The target is an anti-sigma regulatory factor from Embleya hyalina. The site in question spans an N-terminal helix, a neighbouring beta strand and part of the C-terminal tail.

Target sequence: MARRLLVGAMETAGVDREIAMEIGLALSEACANVVEHARGGPYSEYQIRAGITGDCCRVEIIDGGPGFPVERLRGLSAMAGPGAENGRGLMLIRAMTDHVQLSNHPRRGAVLRFEKTLRWRKDALVPVS

The starting binder, a 63-residue miniprotein: MEEEKRKVRMEIELEAKEGKLSELTSKLAEFFSRMKEEYGDDFLYFVIDEKGNTVLPTLSFRD

Predicted complex (target, then binder):
């Protein structure tokens, strides 16, 4: 549902279909990463925040729980090679986006953020720079 | 399938070009209406203007 909602909203605003699809795939992998690796409870709600500033789409997935395990944050920071199996989803997100970052926030819990530069159709309804 | 899934809340912030707010919100409402038809009670949405007023998908905007 979330992927289709974001892709549909972006296409409606005038984002190029290929870029919107890549953001949607990144969102699906990001949500799976947070659900699988953050320590949220079975009844906890997680939040997706998306916005456009200039030609950049920024997306955050926020778990609201105790956050990612510390070793996972270290793994991301120290990840240099292709051999990390638990990093496959992050490699896919990184391949489809310009930037991906995992962090723990005192009040928001686990946060996965990614950013992607947009390409616009001629009929875009959102300001372009 | 009886597996429960975690609830998700999604916020999408967009700014319309000058003079295009009505067109953008109308097209988004059409898209969200299709989502509602497909997902039924599993899909709930609200549209909020910059002043924080709720703009329902079936109502005309009054900006």
């Amino acid at each position: 549902m979330a992927r289709r909602l974001l892709v549909g909203a972006m296409e409606t605003a005038g984002v190029d279909r290929e870029i919107a699809m890549e953001i949607g795939l990144a969102l699906s992998e990001a949500c799976a990463n947070v659900v699988e690796h953050a320590r949220g409870g079975p009844y906890s709600e997680y939040q997706i925040r998306a916005g456009i500033t200039g030609d950049c789409c920024r997306v955050e997935i926020i778990d609201g729980g105790p956050g990612f395990p510390v070793e996972r944050l270290r793994g991301l920071s120290a990840m240099a090679g292709p051999g990390a199996e638990n990093g496959r989803g992050l490699m896919l997100i990184r391949a489809m986006t310009d930037h991906v970052q995992l962090s723990n926030h005192p009040r928001r819990g686990a946060v996965l953020r990614f950013e992607k530069t947009l390409r616009w159709r001629k009929d875009a309804l959102v300001p372009v720079s | 399938m009886e597996e429960e899934k975690r609830k998700v809340r999604m916020e999408i912030e967009l700014e319309a070009k000058e003079g295009k707010l009505s067109e953008l919100t109308s097209k988004l409402a059409e898209f969200f209406s299709r989502m509602k038809e497909e997902y039924g009670d599993d899909f709930l949405y609200f549209v909020i203007d910059e002043k924080g007023n709720t703009v329902l998908p079936t109502l005309s905007f009054r900006d």

All structures and binding outcomes here come from a prediction model, not from measurement. Each step edits the best design so far, which I call the reference, and is compared with it. The first reference is the starting binder, which the model cannot place confidently on the target.

Step 1 makes Glu13Leu and Leu14Phe in the binder's first strand. After these edits, the predicted affinity for the target is higher. A defined complex appears, with Leu13 forming backbone hydrogen bonds to the target's Ala50 and Ile52, and Phe14 resting against its Ala9, Ala13 and Ile52. Strand pairing backed by hydrophobic contact plausibly anchors the binder, though neither edit can be credited alone. Both carry forward.

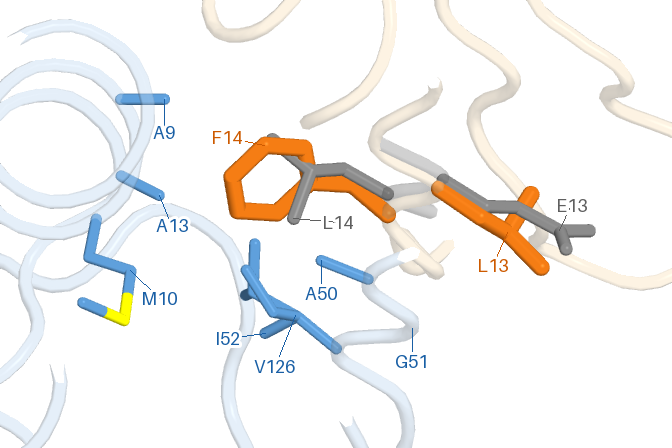
Glu13Leu and Leu14Phe near the target's Ala9, Ala13, Ala50 and Ile52, with old side chains gray, new ones orange and target residues blue. Each close-up shows one of several predicted models, with close polar atoms joined by dashes; the text goes by what most predictions agree on, which may be fewer bonds.

Step 2 tries Leu13Ile, Glu15Lys and Phe61Leu. Note that this trio is expected to weaken the complex. Ile13 keeps the backbone bonds, but Lys15 loses those Glu15 makes to the target's Ile52 and Gly54, along with the Thr53 contact. Leu61 no longer holds the target's Met1, Ala2 and Leu5 as the larger ring does. Either loss could be responsible, and the reference stays.

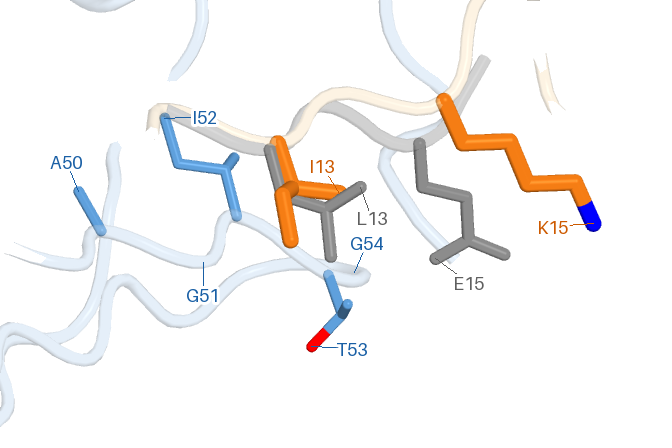
Leu13Ile and Glu15Lys beside the target's strand from Ala50 to Gly54.

Step 3 is Phe14Val alone. My read of the prediction: probably a gain in affinity. Val14 keeps the contact with the target's Ile52 and gives up Ala9 and Ala13, so extra contact at this position is not the explanation. Valine is smaller and favors strands, and I suspect it sits more comfortably between the paired strand and the target's helix. It joins the reference.

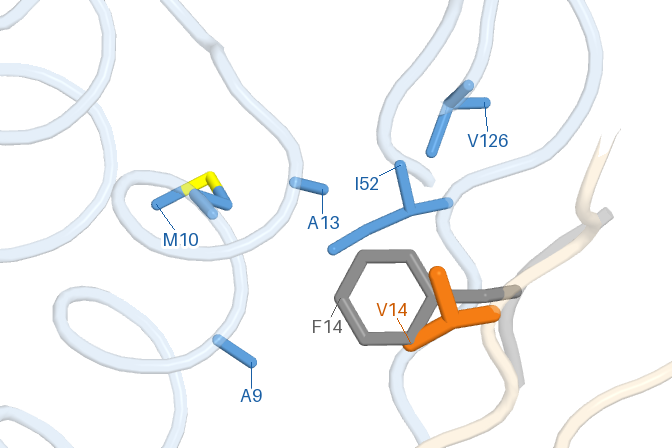
Phe14Val with the target's Ala9, Ala13, Ile52 and Val126.

Step 4 combines Glu11Asp and Lys20Ile. The thing to know about this pair is that it strengthens the modelled interaction. Asp11 retains the backbone bonds to the target's Ile48 and Ala50 and adds a hydrogen bond to Gln47. In a binder loop, Lys20 touches the target's Leu125, whereas Ile20 reaches both Leu125 and Val126. A short polar group seems suited to the glutamine, and a branched hydrocarbon to the greasy tail. Both are kept.

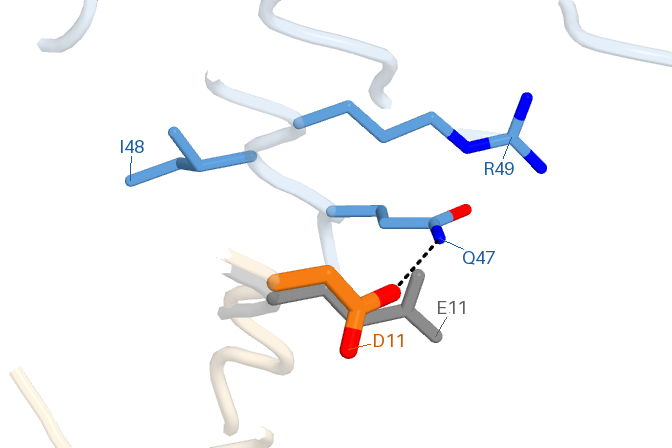
Glu11Asp beside the target's Gln47, Ile48 and Arg49.

Step 5 brings Arg6Ser, Lys7Leu and Pro57Ala. Per the model, binding moves sharply upward relative to the reference. Ser6 lies against the target's Ser44 and Tyr46, giving up the arginine's hydrogen bonds and its reach to Val35 and Pro42. Leu7 keeps the lysine's Glu45 contact and backbone bonding to Tyr46, and extends the pairing to Ser44.

Position 57 makes no lasting target contact either way, but replacing proline restores a backbone NH and may help the binder's third strand form. The shares of the three edits cannot be separated here, and all go forward.

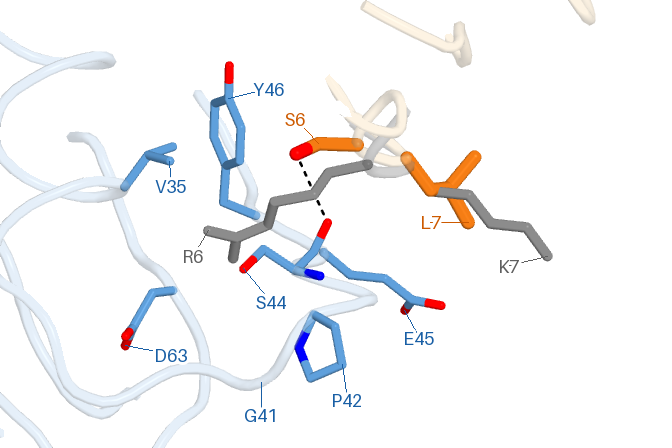
Arg6Ser and Lys7Leu near the target's Ser44, Glu45 and Tyr46.

Step 6 is Leu7Phe. Bearing this substitution, the binder is predicted to bind with about the same strength. Phe7 makes the same backbone bonds to the target's Ser44 and Tyr46 and still touches Glu45. The position appears to work mainly through its backbone, so a ring adds little. Leu7 stays.

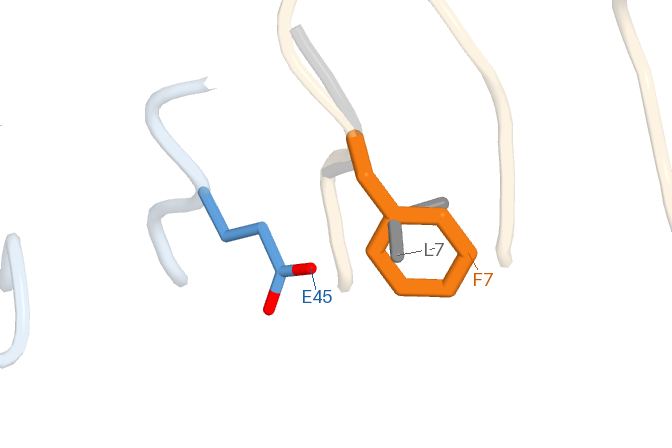
Leu7Phe next to the target's Glu45.

Step 7 makes Glu38Gln in the binder's helix. After this edit, the computed affinity is essentially the same. Glu38 forms a salt bridge with the target's Arg4, which neutral Gln38 only grazes, and the hydrogen bond from the binder's Tyr39 to Arg4 also goes. Exposed salt bridges compete with water and often contribute little, which may apply here. The reference keeps Glu38.

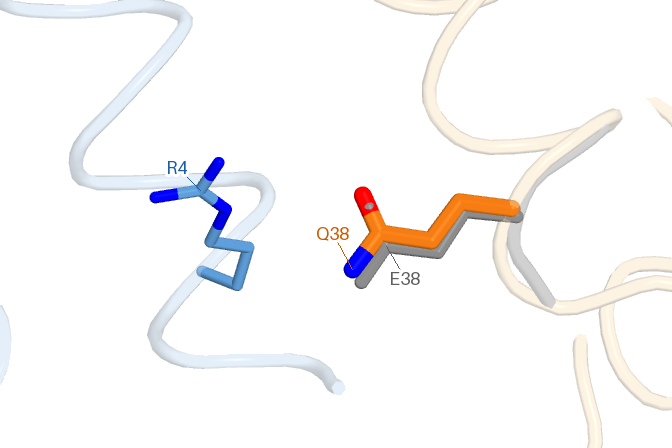
Glu38Gln and the target's Arg4.

Step 8 pairs Ser6Arg with Arg9Lys. Note that these edits are expected to leave the complex about as stable as before, so neither is adopted. Arg6 adds the target's Val35 to the serine's contacts, Lys9 preserves the backbone bonds to Tyr46 and Ile48, and the binder's Asp11 loses its bond to Gln47. Since arginine returns without evident cost, serine is probably not the main source of the gain in step 5.

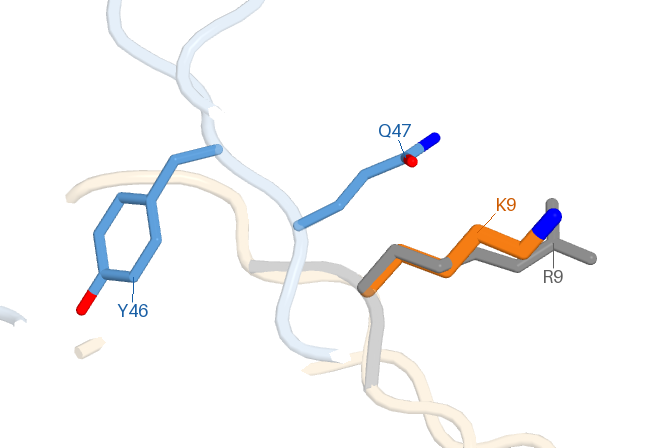
Arg9Lys beside the target's Tyr46 and Gln47.

Step 9 tries Ile20Lys and Ala57Pro. Here's my read of the model: probably a large loss in affinity. In the reference, Ile20 leans on the target's Leu125 and Ala57 has no persistent contact. With both changed, there is no longer a reliable docked arrangement to inspect. A poorer match to the tail and a disturbed binder strand are both possible, although earlier references dock with these same two residues. The edits are dropped.

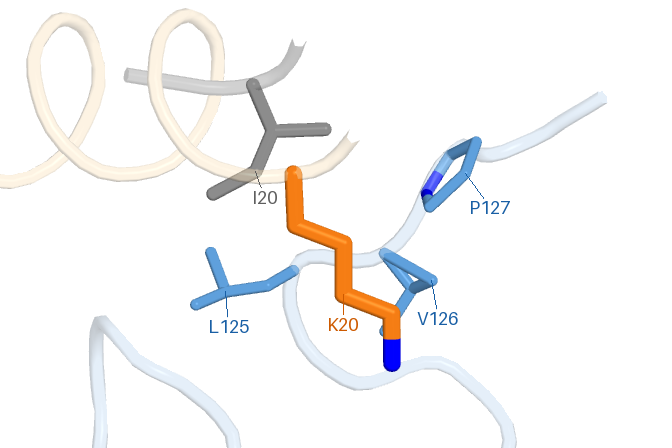
Ile20Lys near the target's Leu125, Val126 and Pro127.

Step 10 is Glu38Asp. The thing to know is that it leaves the predicted interaction more or less alone. The shorter acid loses the salt bridge to the target's Arg4, and the binder's Tyr39 again loses its hydrogen bond there. As with glutamine, these polar links look dispensable. The reference is unchanged.

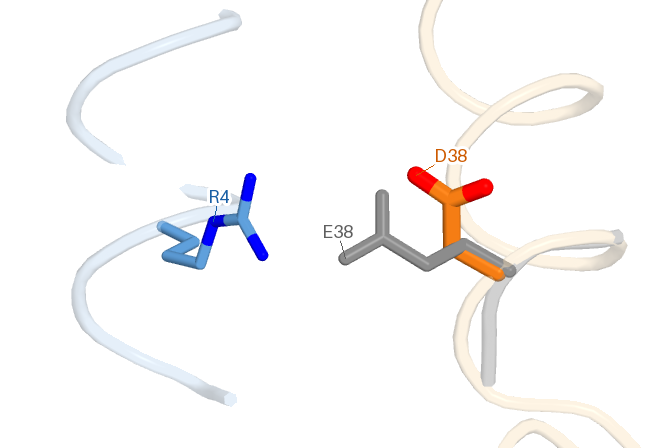
Glu38Asp and the target's Arg4.

Step 11 makes Met1Asn and Ile20Lys. Per the model, binding moves downward, and the reference stands. The binder's first residue is free of steady contact in both forms. Lys20 still touches the target's Leu125, but the binder's Val14 and Ala16 lose Val126, and its Asp11 loses the bond to Gln47. I infer that isoleucine organizes the tail contacts better. The milder drop than in step 9 also hints that Pro57 does part of the damage there.

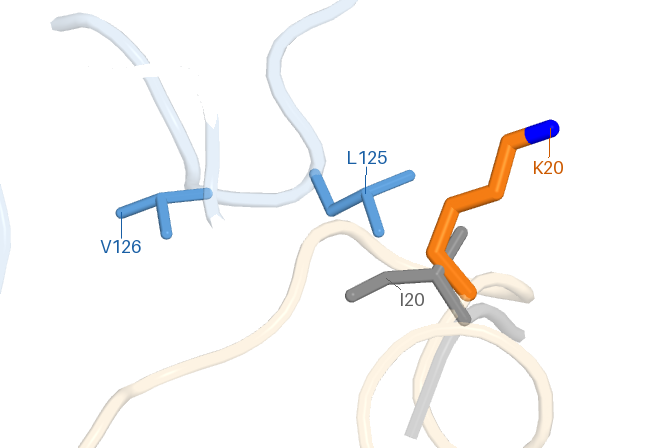
Ile20Lys with the target's Leu125 and Val126.

Step 12 combines Phe31Tyr and Glu38Ala in the binder's helix. Bearing these substitutions, the binder is expected to bind about as strongly as before. Phe31 touches the target's Leu5 and Gly8, while Tyr31 keeps Gly8 and trades Leu5 for a hydrogen bond to the Arg4 backbone. Ala38 gives up the salt bridge, once more with no apparent penalty. Neither edit is carried on.

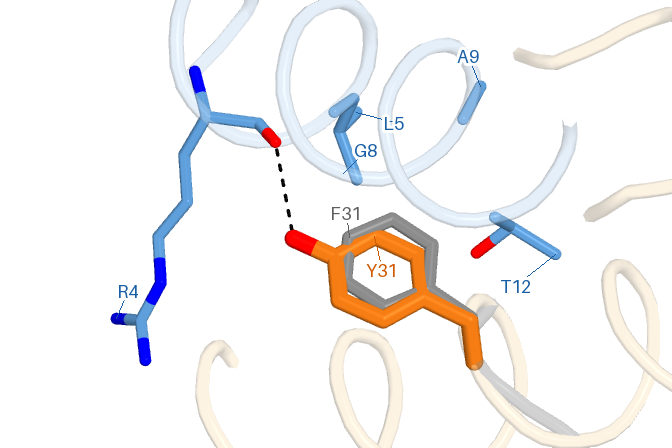
Phe31Tyr against the target's helix at Arg4, Leu5 and Gly8.

Step 13 brings Glu15Phe, Phe61Trp and Asp63Phe. After these edits, the predicted affinity is lower. Phe15 preserves the backbone bonding to the target's Ile52 and the Thr53 contact, and Trp61 adds Ile48 to the contacts with Met1, Ala2 and Leu5. Phe63 moves to the target's Tyr46, abandoning the aspartate's hydrogen bonds to the Met1 and Ala2 backbone. An acid suits the free NH groups at the start of a helix, so that loss is a reasonable suspect, though crowding could also matter. All three are discarded.

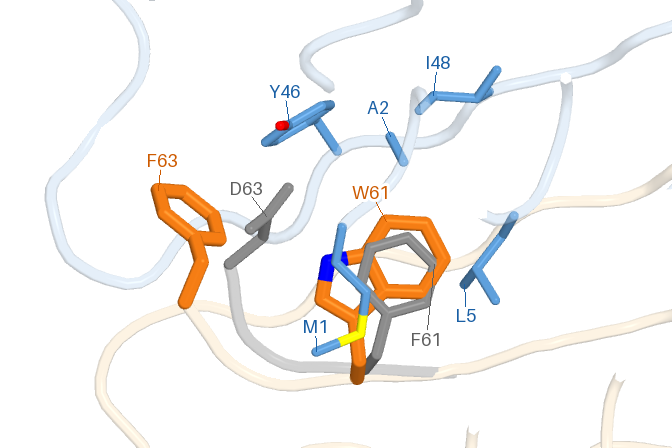
Phe61Trp and Asp63Phe among the target's Met1, Ala2, Leu5, Tyr46 and Ile48.

Step 14 makes Phe31Tyr and Phe32Tyr. Note that the pair is expected to leave the complex roughly unchanged in strength. Tyr31 again exchanges the target's Leu5 for a bond to the Arg4 backbone. Tyr32 stays against Leu5 and hydrogen bonds to its backbone, but loses Ala9. The new polar bonds may simply offset the lost packing and the cost of stripping water from the hydroxyls. The phenylalanines remain.

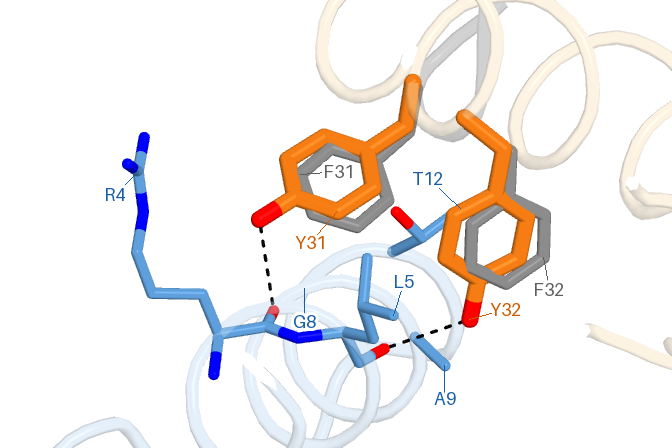
Phe31Tyr and Phe32Tyr along the target's Arg4, Leu5, Gly8 and Ala9.

Step 15 is Val8Ile. My read of the prediction: probably no real difference. Both side chains sit against the target's Tyr46 and Ile48, and the extra carbon finds no new partner. Either branched hydrophobic residue seems to serve, and Val8 stays.

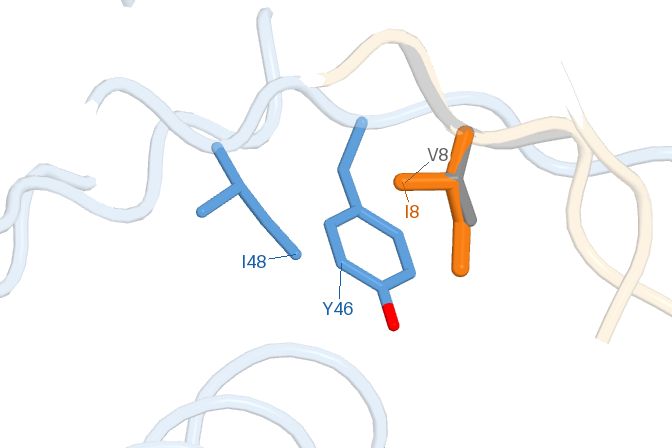
Val8Ile with the target's Tyr46 and Ile48.

Step 16 is Asp42Trp, in a binder loop. The thing to know about this edit is that it weakens the modelled interaction. Asp42 only brushes the target's Met1, and Trp42 finds no stable partner. Meanwhile the binder's Phe43 loses the target's Leu5, and its Asp63 loses packing with Met1 and the bond to Ala2. The effect looks indirect, perhaps because a bulky ring reshapes a loop that suits aspartate. The edit is not kept.

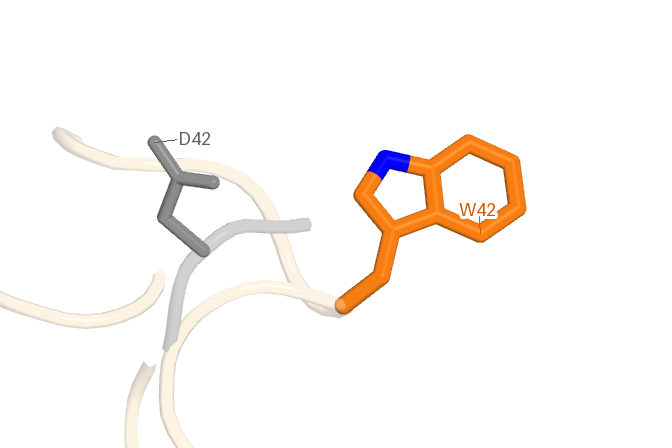
Asp42Trp, with the old binder laid onto the new pose and no target residue close enough to be drawn.

The best design overall is the reference from step 5, carrying Arg6Ser, Lys7Leu, Glu11Asp, Glu13Leu, Leu14Val, Lys20Ile and Pro57Ala. It has a confidently modelled interface and is predicted to bind far better than the start.

Final sequence: MEEEKSLVRMDILVEAKEGILSELTSKLAEFFSRMKEEYGDDFLYFVIDEKGNTVLATLSFRD

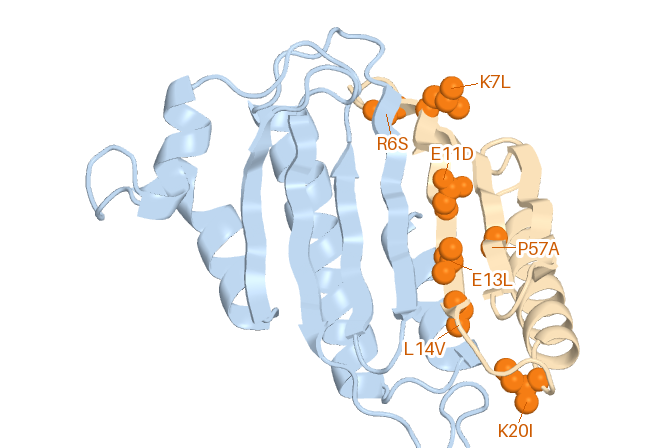
The whole final complex, with the target pale blue, the binder pale orange and side chains that differ from the start as orange spheres.

For this target, the predictions favor a binder strand that pairs with the target's Ser44 to Ile52, through the backbone of binder positions 7, 9, 11, 13 and 15. Several of these tolerate different side chains. On the strand's other face, they favor compact hydrophobic residues: valine or isoleucine at 8, and valine over phenylalanine at 14.

The target's helix is best matched by a nonpolar surface, supplied by the binder's Leu28, Phe31, Phe32, Met35, Phe43 and Phe61, with tyrosine tolerated at 31 and 32. The best design also places Ile20 against the target's tail and Asp63 at the start of the target's helix, while the charge at binder position 38 appears optional.

The predictions argue against tryptophan at binder position 42. On evidence from combined edits only, they also disfavor lysine at 20, proline at 57, and the changes tried at 15, 61 and 63.